Mutating a minibinder against an Algoriphagus receiver domain

The target was a response regulator receiver domain-containing protein from Algoriphagus, and the sequence used may represent just one domain of it. Its binding site spanned helices and neighboring loops, where hydrophobic side chains lay alongside several acidic residues and an arginine.

Target sequence: MPLLNIKREILIVEDDQHFHMMLKKAFLTLDPNLTLHSFFDGLDAIEFVRDPMEDSDKQYKSVILLDLTMPILDGWGFLDLFKSLPQEVQDQYTIFIVSSSINKSDRDKALTYSSVKHYYTKPLLVADFNQILKACDEALD

Starting minibinder, 93 residues: SEARELKALLASYQEKFFRLAKMHIDDLDSPAAKARLRAFTARVKGNFKRGNAEVAGLDTDSPENLARIREQMDGVNRASKEIAGMYLRAIAQ

Co-folded model of the target and the binder:
């Protein structure tokens, strides 16, 4: 039963606590059953991704919303470490960059990472939230 | 107070630097690369000790106090970027 087994999961990786609260409010309004994980730097986020719960029943990709600028391990450091993980771990995630940077070179560089699906400049629009939620419905292959 | 909150955050940043350093070192195969990152980590530990002493008594929210604590936090972030760069150069070999 897809409805009983579909658990949308989004990892928010962002140092700004107010931005986290805004994203959580927006996403939970659209899907009250969404699972959200908050990480305030790339280190906590990569540790979570590297050591997932052993769940052979996982059927759908999780989404990572990744800011580029963070303390400790920034978004670039996260992307480089993520790229070094086993492919079966990488395949469990779709990464969206969410950044204040309008720098074309940042966008171009981010899109060279195969797990990065899209680059959003803050602020997110309504259509962006819907696109992100739809990505949570992508089946693992 | 904000100063006390920032000092707590500074301590958290320092702890996370050491977690980051350990993760990078453990992921390397080269003994020489591990030794370079360990040596850097040891120097950073000394810097954190000195920085902690410098801000230990700063408990009021004057702009000067907050700036000095934030400067120590910037130092942690610079160290974290440096060790990540060392790691990335090591795995590029």
């Amino acid at each position: 039963m897809p409805l009983l087994n579909i658990k949308r999961e989004i990892l928010i990786v962002e140092d700004d606590q107010h931005f986290h609260m805004m994203l959580k409010k927006a996403f939970l309004t659209l899907d009250p059953n969404l699972t959200l994980h908050s990480f305030f730097d790339g280190l906590d986020a990569i540790e979570f991704v590297r050591d997932p719960m052993e769940d052979s029943d996982k059927q759908y990709k999780s989404v990572i919303l990744l800011d580029l600028t963070m303390p400790i391990l920034d978004g670039w450091g996260f992307l480089d470490l993520f790229k070094s993980l086993p492919q079966e771990v990488q395949d469990q995630y779709t990464i969206f960059i969410v950044s204040s940077s309008i720098n074309k070179s940042d966008r171009d560089k981010a899109l060279t990472y195969s797990s990065v699906k899209h680059y959003y400049t803050k602020p997110l629009l309504v259509a962006d939230f819907n696109q992100i939620l739809k990505a949570c419905d992508e089946a693992l292959d | 107070s904000e100063a006390r909150e920032l000092k707590a955050l500074l301590a958290s940043y320092q702890e996370k630097f050491f977690r980051l350093a350990k993760m990078h070192i453990d992921d390397l195969d080269s003994p020489a690369a591990k030794a370079r990152l360990r040596a850097f980590t040891a120097r950073v530990k000394g810097n954190f000790k000195r920085g902690n002493a410098e801000v230990a008594g700063l408990d009021t929210d004057s702009p000067e106090n907050l700036a000095r604590i934030r400067e120590q936090m910037d130092g942690v972030n610079r160290a974290s970027k440096e060790i990540a760069g060392m790691y990335l150069r090591a795995i590029a070999q």

The binder met this site with its first and third helices. From helix 1, Tyr13 touched target Pro71 and Ile72, Lys16 and Arg19 formed salt bridges, Leu20 and Met23 lay against target Leu43, and His24 met target Leu81. From helix 3, Asn77 hydrogen-bonded to the backbone of target Ile72, while Ser80, Tyr87 and Leu88 contacted target Ile72, Leu81 and Asp80, respectively.

All structures were computer models, and every effect on binding was predicted from them rather than measured. Each step was made on, and compared with, the current lead, meaning the best design up to that point.

1. Proline in place of binder Leu20, with isoleucine in place of Val76, was predicted to impair binding severely. Leu20 had rested against target Leu43, whereas Val76 in helix 3 had no steady target contact. The variant could not be placed reliably on the target. Proline lacks the backbone hydrogen bond donor that a helix uses, making it a plausible but unproven cause.

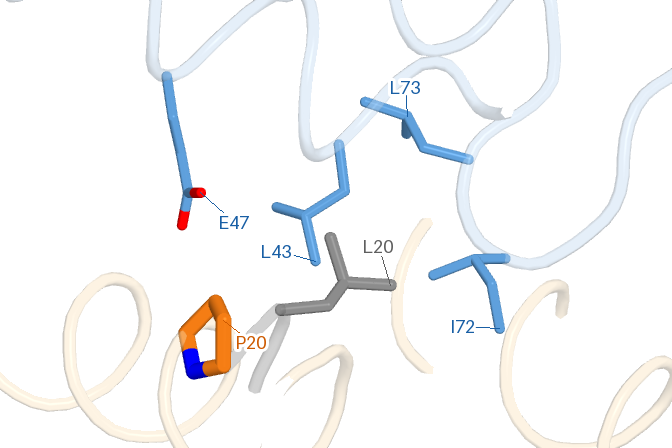
Proline in place of binder Leu20, overlaid on the earlier pose, with the old side chain gray, the new one orange, and target Leu43, Glu47, Ile72 and Leu73 blue. In every panel, a dashed line is a polar contact in that particular model; a bond that most other predictions lack is treated as absent in the text.

2. With valine in place of binder Arg19, isoleucine in place of Leu20 and aspartate in place of His24, predicted affinity fell sharply. Arg19 had formed salt bridges with target Asp44 and Glu47 and, like Leu20, touched target Leu43; His24 had met target Leu81. No dependable complex emerged. Removing a positive charge and adding a negative one probably suited this acidic site poorly.

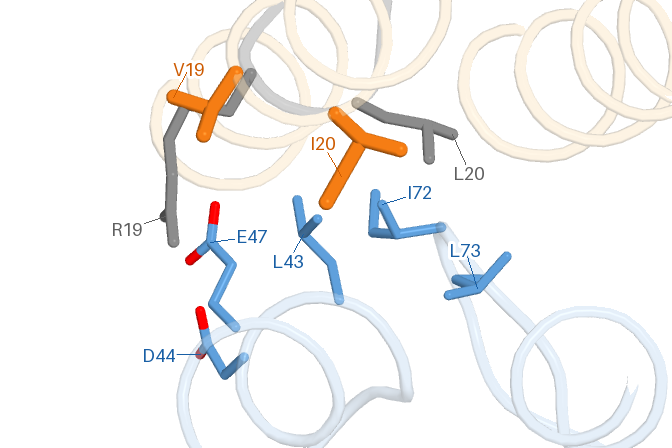
Isoleucine in place of binder Leu20 and valine in place of Arg19, overlaid on the earlier pose, with target Leu43, Asp44, Glu47, Ile72 and Leu73.

3. Isoleucine in place of binder Leu20 and alanine in place of Val76 made predicted binding much weaker. The binding arrangement became uncertain, so the fate of the contact with target Leu43 was unknown. Isoleucine branches nearer the backbone than leucine and may have fitted less well, although shrinking residue 76 could also have mattered.

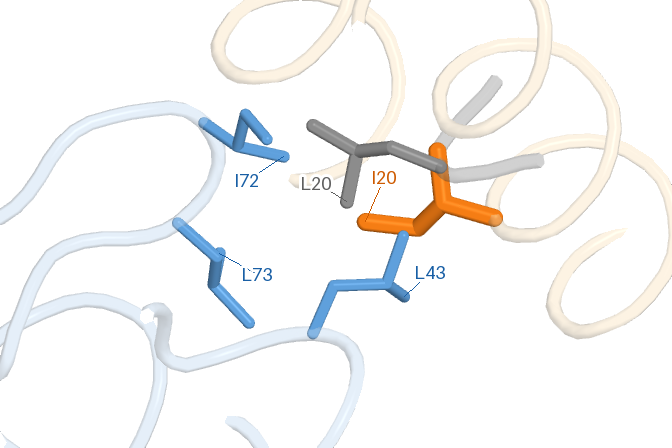
Isoleucine in place of binder Leu20, with target Leu43, Ile72 and Leu73.

4. Glutamate in place of binder Lys45 was predicted to be highly damaging. This helix 2 lysine had made no steady contact with the target, yet the variant had no trustworthy placement. The contacts did not explain the result, though longer-range repulsion from the acidic target was one possibility.

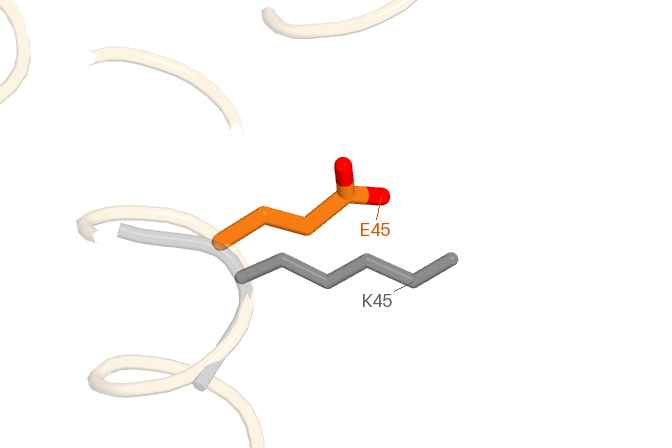
Glutamate in place of binder Lys45, overlaid on the earlier pose, with no target residue near enough to draw.

5. Alanine in place of binder Ser80 was predicted to be tolerated, with binding about unchanged. Both side chains touched target Ile72, suggesting that the serine hydroxyl added little beside this hydrophobic residue. The mutation was not kept.

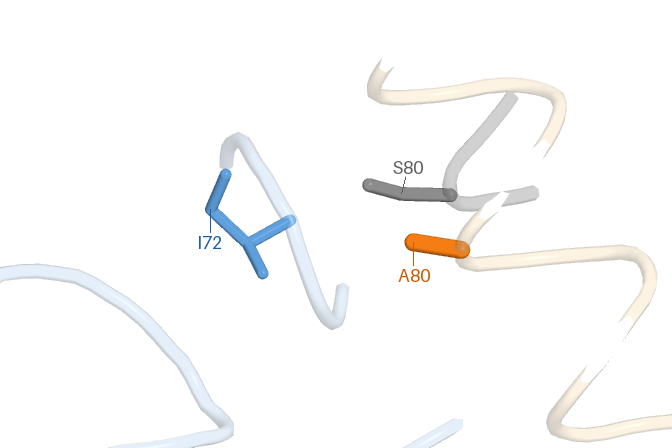
Alanine in place of binder Ser80, with target Ile72.

6. Isoleucine in place of binder Leu20, glutamate in place of Tyr87 and isoleucine in place of Leu88 were predicted to weaken binding greatly. The original residues had met target Leu43, Leu81 and Asp80, respectively; their replacements could not be positioned with confidence. A carboxylate would be a poor substitute for an aromatic ring beside leucine, but no single mutation could be blamed.

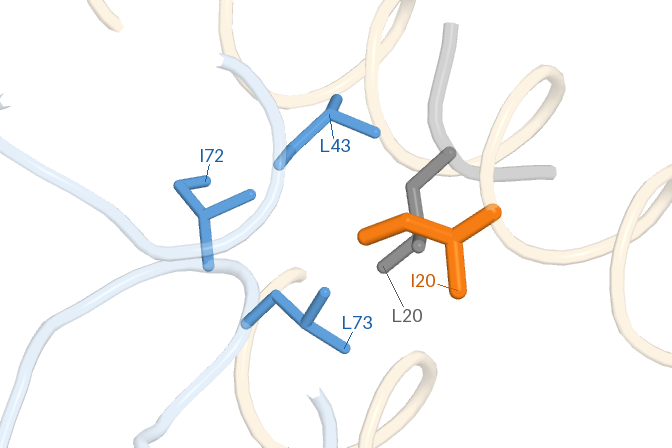
Isoleucine in place of binder Leu20, shown beside target Leu43, Ile72 and Leu73.

7. This step put serine in place of binder Val76, lysine in place of Ser80 and tryptophan in place of Tyr87, and predicted affinity fell steeply. Ser80 and Tyr87 had touched target Ile72 and Leu81, but the new contacts could not be established. A long charged chain and a larger ring may have crowded those hydrophobic spots.

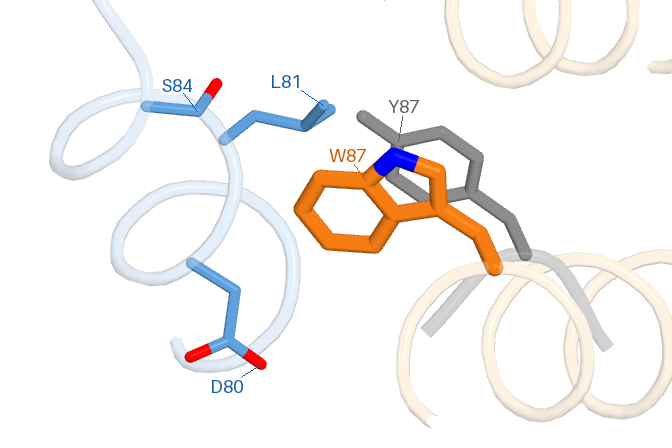
Tryptophan in place of binder Tyr87, with target Asp80, Leu81 and Ser84.

8. Glutamate in place of both binder Lys16 and Met23 left predicted binding far weaker. Lys16 had paired with target Asp41 and Asp44 while lying against Leu43 and Ile72, and Met23 had touched target Leu43, Ile46 and Arg50. No reliable arrangement was found. Reversing the lysine's charge likely turned attraction into repulsion, perhaps compounded by losing methionine's nonpolar surface.

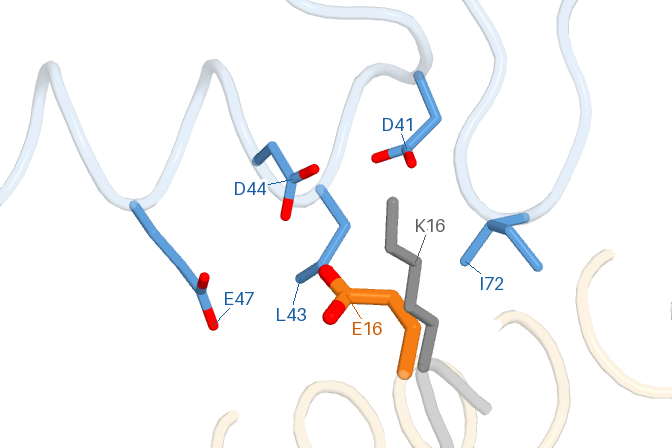
Glutamate in place of binder Lys16, overlaid on the earlier pose, with target Asp41, Leu43, Asp44, Glu47 and Ile72.

9. Leucine in place of binder Arg19, valine in place of Leu20 and phenylalanine in place of Met23 were predicted to be very damaging. All three original residues had gathered around target Leu43, and the variant's position was unresolved. The replacements were hydrophobic, but their shapes differed, and none could reproduce the arginine's salt bridges, which may explain the loss.

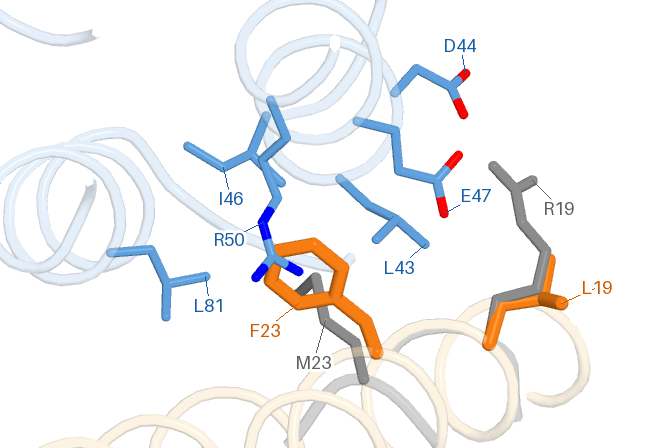
Phenylalanine in place of binder Met23 and leucine in place of Arg19, with target Leu43, Asp44, Ile46, Glu47, Arg50 and Leu81.

10. Aspartate in place of binder Gly57 left predicted affinity essentially unchanged. This loop position had no steady target contact before or after. Elsewhere, binder Met23 lost its contact with target Leu43 at no evident cost. The starting design remained the current lead.

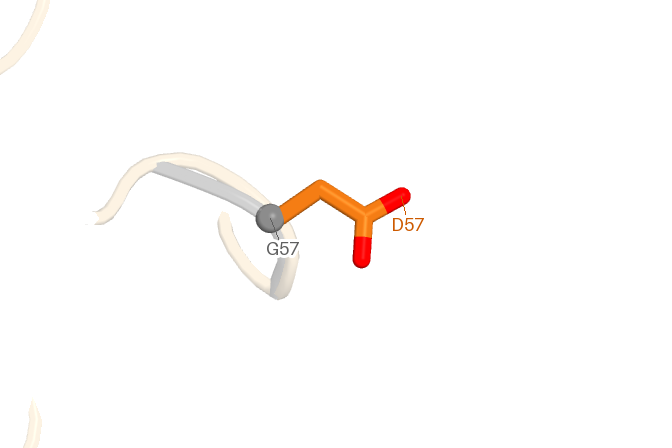
Aspartate in place of binder Gly57, with the old binder overlaid on the new pose and no target residue near enough to draw.

11. Aspartate in place of binder Lys16, glycine in place of Leu20 and alanine in place of Ser80 were predicted to impair binding greatly. The complex could not be modeled confidently. Because the alanine alone had been neutral, suspicion fell on the other two: aspartate could repel target Asp41 and Asp44, while glycine removed the side chain facing target Leu43 and could loosen the helix.

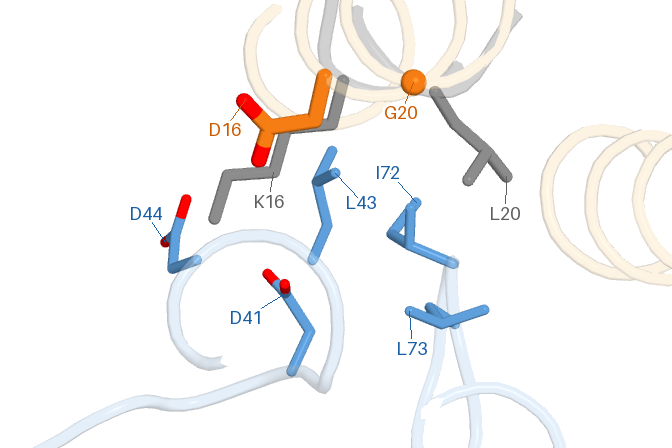
Aspartate in place of binder Lys16 and glycine in place of Leu20, overlaid on the earlier pose, with target Asp41, Leu43, Asp44, Ile72 and Leu73.

12. With phenylalanine in place of binder Ser80, predicted binding was weaker. Serine and alanine had both fitted against target Ile72, but this variant found no convincing placement. The ring was probably too bulky for the space.

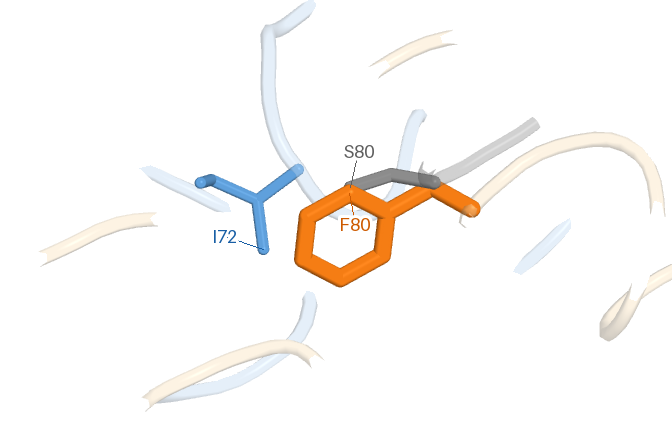
Phenylalanine in place of binder Ser80, with target Ile72.

13. Alanine in place of binder Gly46 and leucine in place of Ala84 were predicted to strengthen binding greatly. Neither original residue had steadily contacted the target. Leu84 now reached from helix 3 to target Gly77 and Leu81, and binder Lys16 added close packing to its salt bridge with target Asp41. Leucine plausibly filled the space over the target glycine, which has no side chain. Ala46 made no steady contact but may have stabilized helix 2, so the credit could not be divided. Both mutations were carried forward in the current lead.

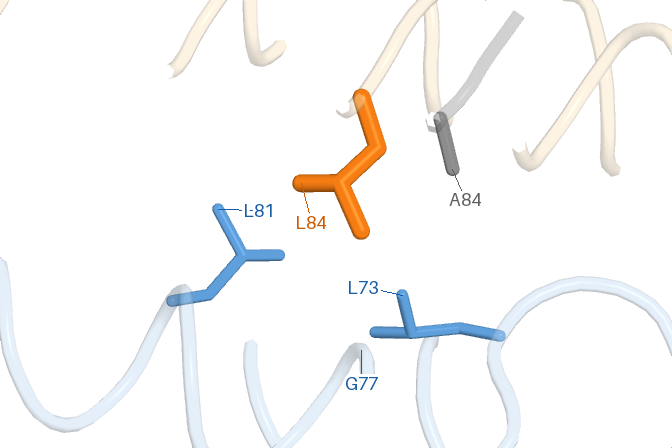
Leucine in place of binder Ala84, with target Leu73, Gly77 and Leu81.

14. With arginine in place of binder Leu9, predicted affinity rose. Neither residue at this helix 1 position made a lasting target contact, so the contacts offered no explanation. Extra positive charge may have complemented the acidic target from a distance. Arg9 joined the current lead.

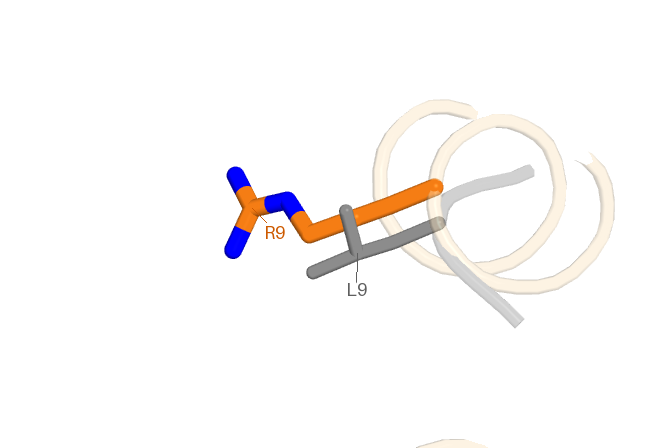
Arginine in place of binder Leu9, with no target residue near enough to draw.

15. Tyrosine in place of binder Asp27 was predicted to be tolerated, without a clear gain. In the current lead, this helix 1 aspartate formed a salt bridge with target Arg50; tyrosine lay against that arginine instead. Binder Tyr87 gained a hydrogen bond to target Arg50 and binder Met23 a contact with target Leu43, while binder Lys16 lost its links to target Leu43 and Asp44. These exchanges apparently balanced, and Asp27 stayed.

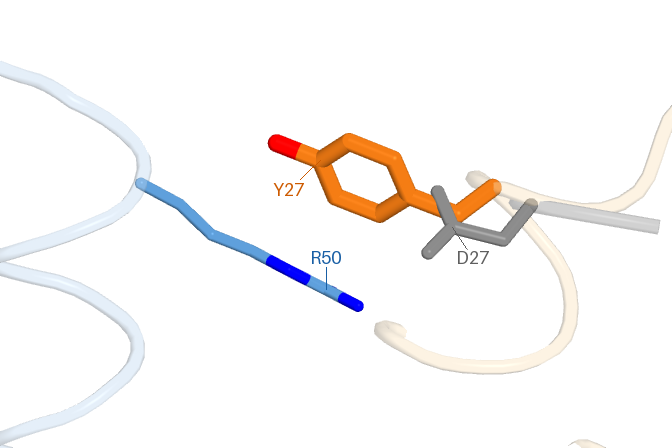
Tyrosine in place of binder Asp27, with target Arg50.

16. Isoleucine in place of binder Leu88 was predicted to weaken binding. Leucine had rested against target Asp80, whereas isoleucine only grazed it. The two are isomers, so the loss probably reflected shape, with branching near the backbone leaving less bulk at the tip.

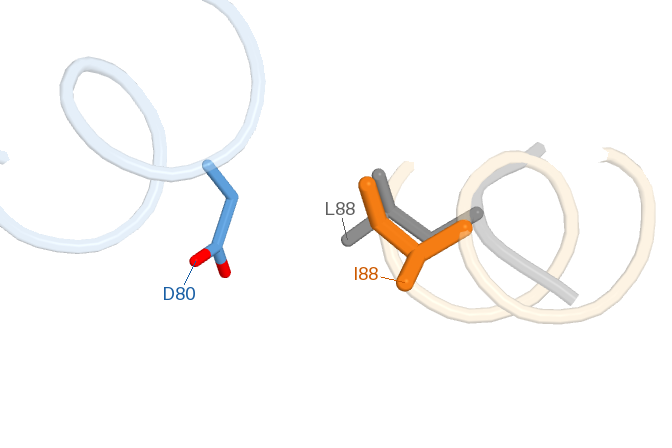
Isoleucine in place of binder Leu88, with target Asp80.

17. Tryptophan in place of binder Asp27, valine in place of Ser80 and proline in place of Leu88 made predicted binding much weaker. Trp27 traded the salt bridge with target Arg50 for contacts with target Leu81, Ser84 and Leu85. Val80 still met target Ile72, but Pro88 had no steady partner. Binder Leu84 shifted from target Gly77 to Leu73, and binder Tyr87 lost target Leu81. Proline may have distorted helix 3, or tryptophan may have displaced its neighbors.

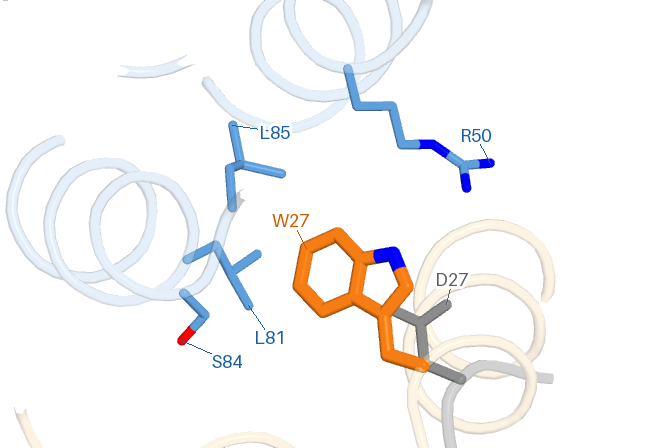
Tryptophan in place of binder Asp27, with target Arg50, Leu81, Ser84 and Leu85.

18. With tyrosine in place of binder Arg19 and asparagine in place of Ser80, predicted affinity fell markedly. The modeled complex was too uncertain to reveal new contacts. Neutral tyrosine could not replace the salt bridges to target Asp44 and Glu47, a likely cost, although a larger polar group beside target Ile72 may also have contributed.

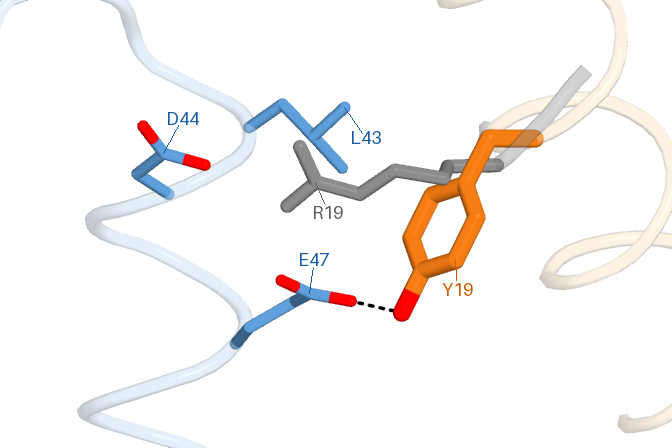
Tyrosine in place of binder Arg19, with target Leu43, Asp44 and Glu47.

19. Phenylalanine in place of binder His24, aspartate in place of Ala79 and valine in place of Ser80 were predicted to improve binding. Phe24 kept the contact with target Leu81, and Val80 the one with target Ile72. Position 79 in helix 3 had no steady partner before or after, and binder Met23 lost contact with target Ile46. More hydrophobic partners plausibly suited the target's leucine and isoleucine, though no mutation was tested alone. All three were kept.

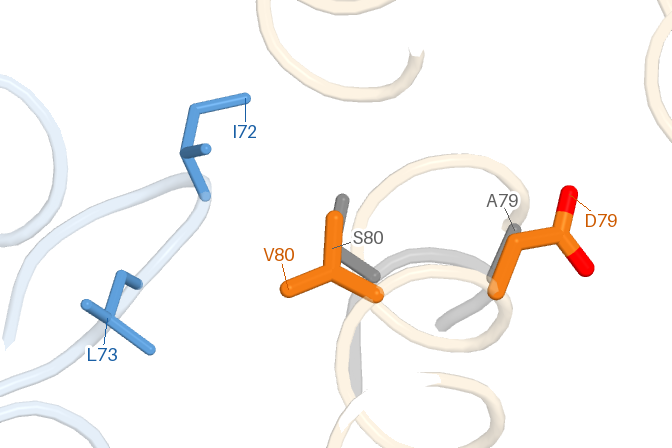
Valine in place of binder Ser80 and aspartate in place of Ala79, with target Ile72 and Leu73.

The design from step 19 was the best overall, carrying Arg9, Phe24, Ala46, Asp79, Val80 and Leu84. Its predicted binding was far stronger than that of the starting design, and its interface was modeled with confidence.

Final sequence: SEARELKARLASYQEKFFRLAKMFIDDLDSPAAKARLRAFTARVKANFKRGNAEVAGLDTDSPENLARIREQMDGVNRDVKEILGMYLRAIAQ

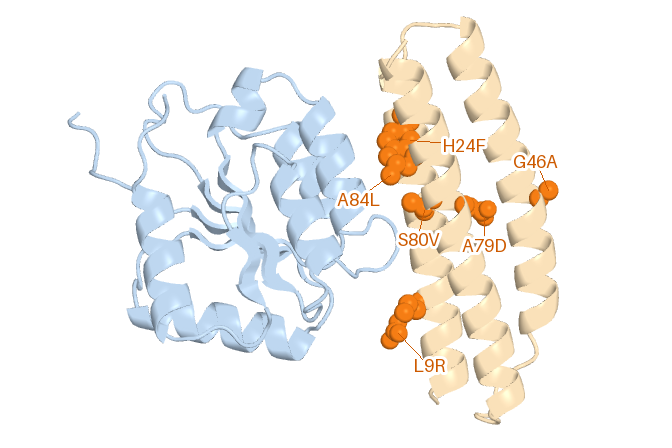
The whole final complex, with the target pale blue, the binder pale orange and the side chains that differ from the start as orange spheres.

The predictions favored a binder that covered the target's hydrophobic residues and matched the charges around them. On helix 1, that meant positive Lys16 and Arg19 facing target Asp41, Asp44 and Glu47, Leu20 against target Leu43, and Met23 and acidic Asp27 beside target Arg50. The target's Pro71 and Ile72 loop was met by the binder's aromatic Tyr13, hydrogen-bonding Asn77 and a compact residue such as valine at position 80. Binder Phe24, Leu84 and Tyr87 supplied nonpolar surface around target Leu81, with Leu84 also covering target Gly77 and Leu88 reaching target Asp80.

Single mutations argued against phenylalanine at binder position 80, isoleucine at 88 and glutamate at 45. With less certainty, because the mutations came in combinations, the predictions also disfavored acidic residues at 16, replacing Arg19 or Leu20, and putting proline or glycine into the contacting helices.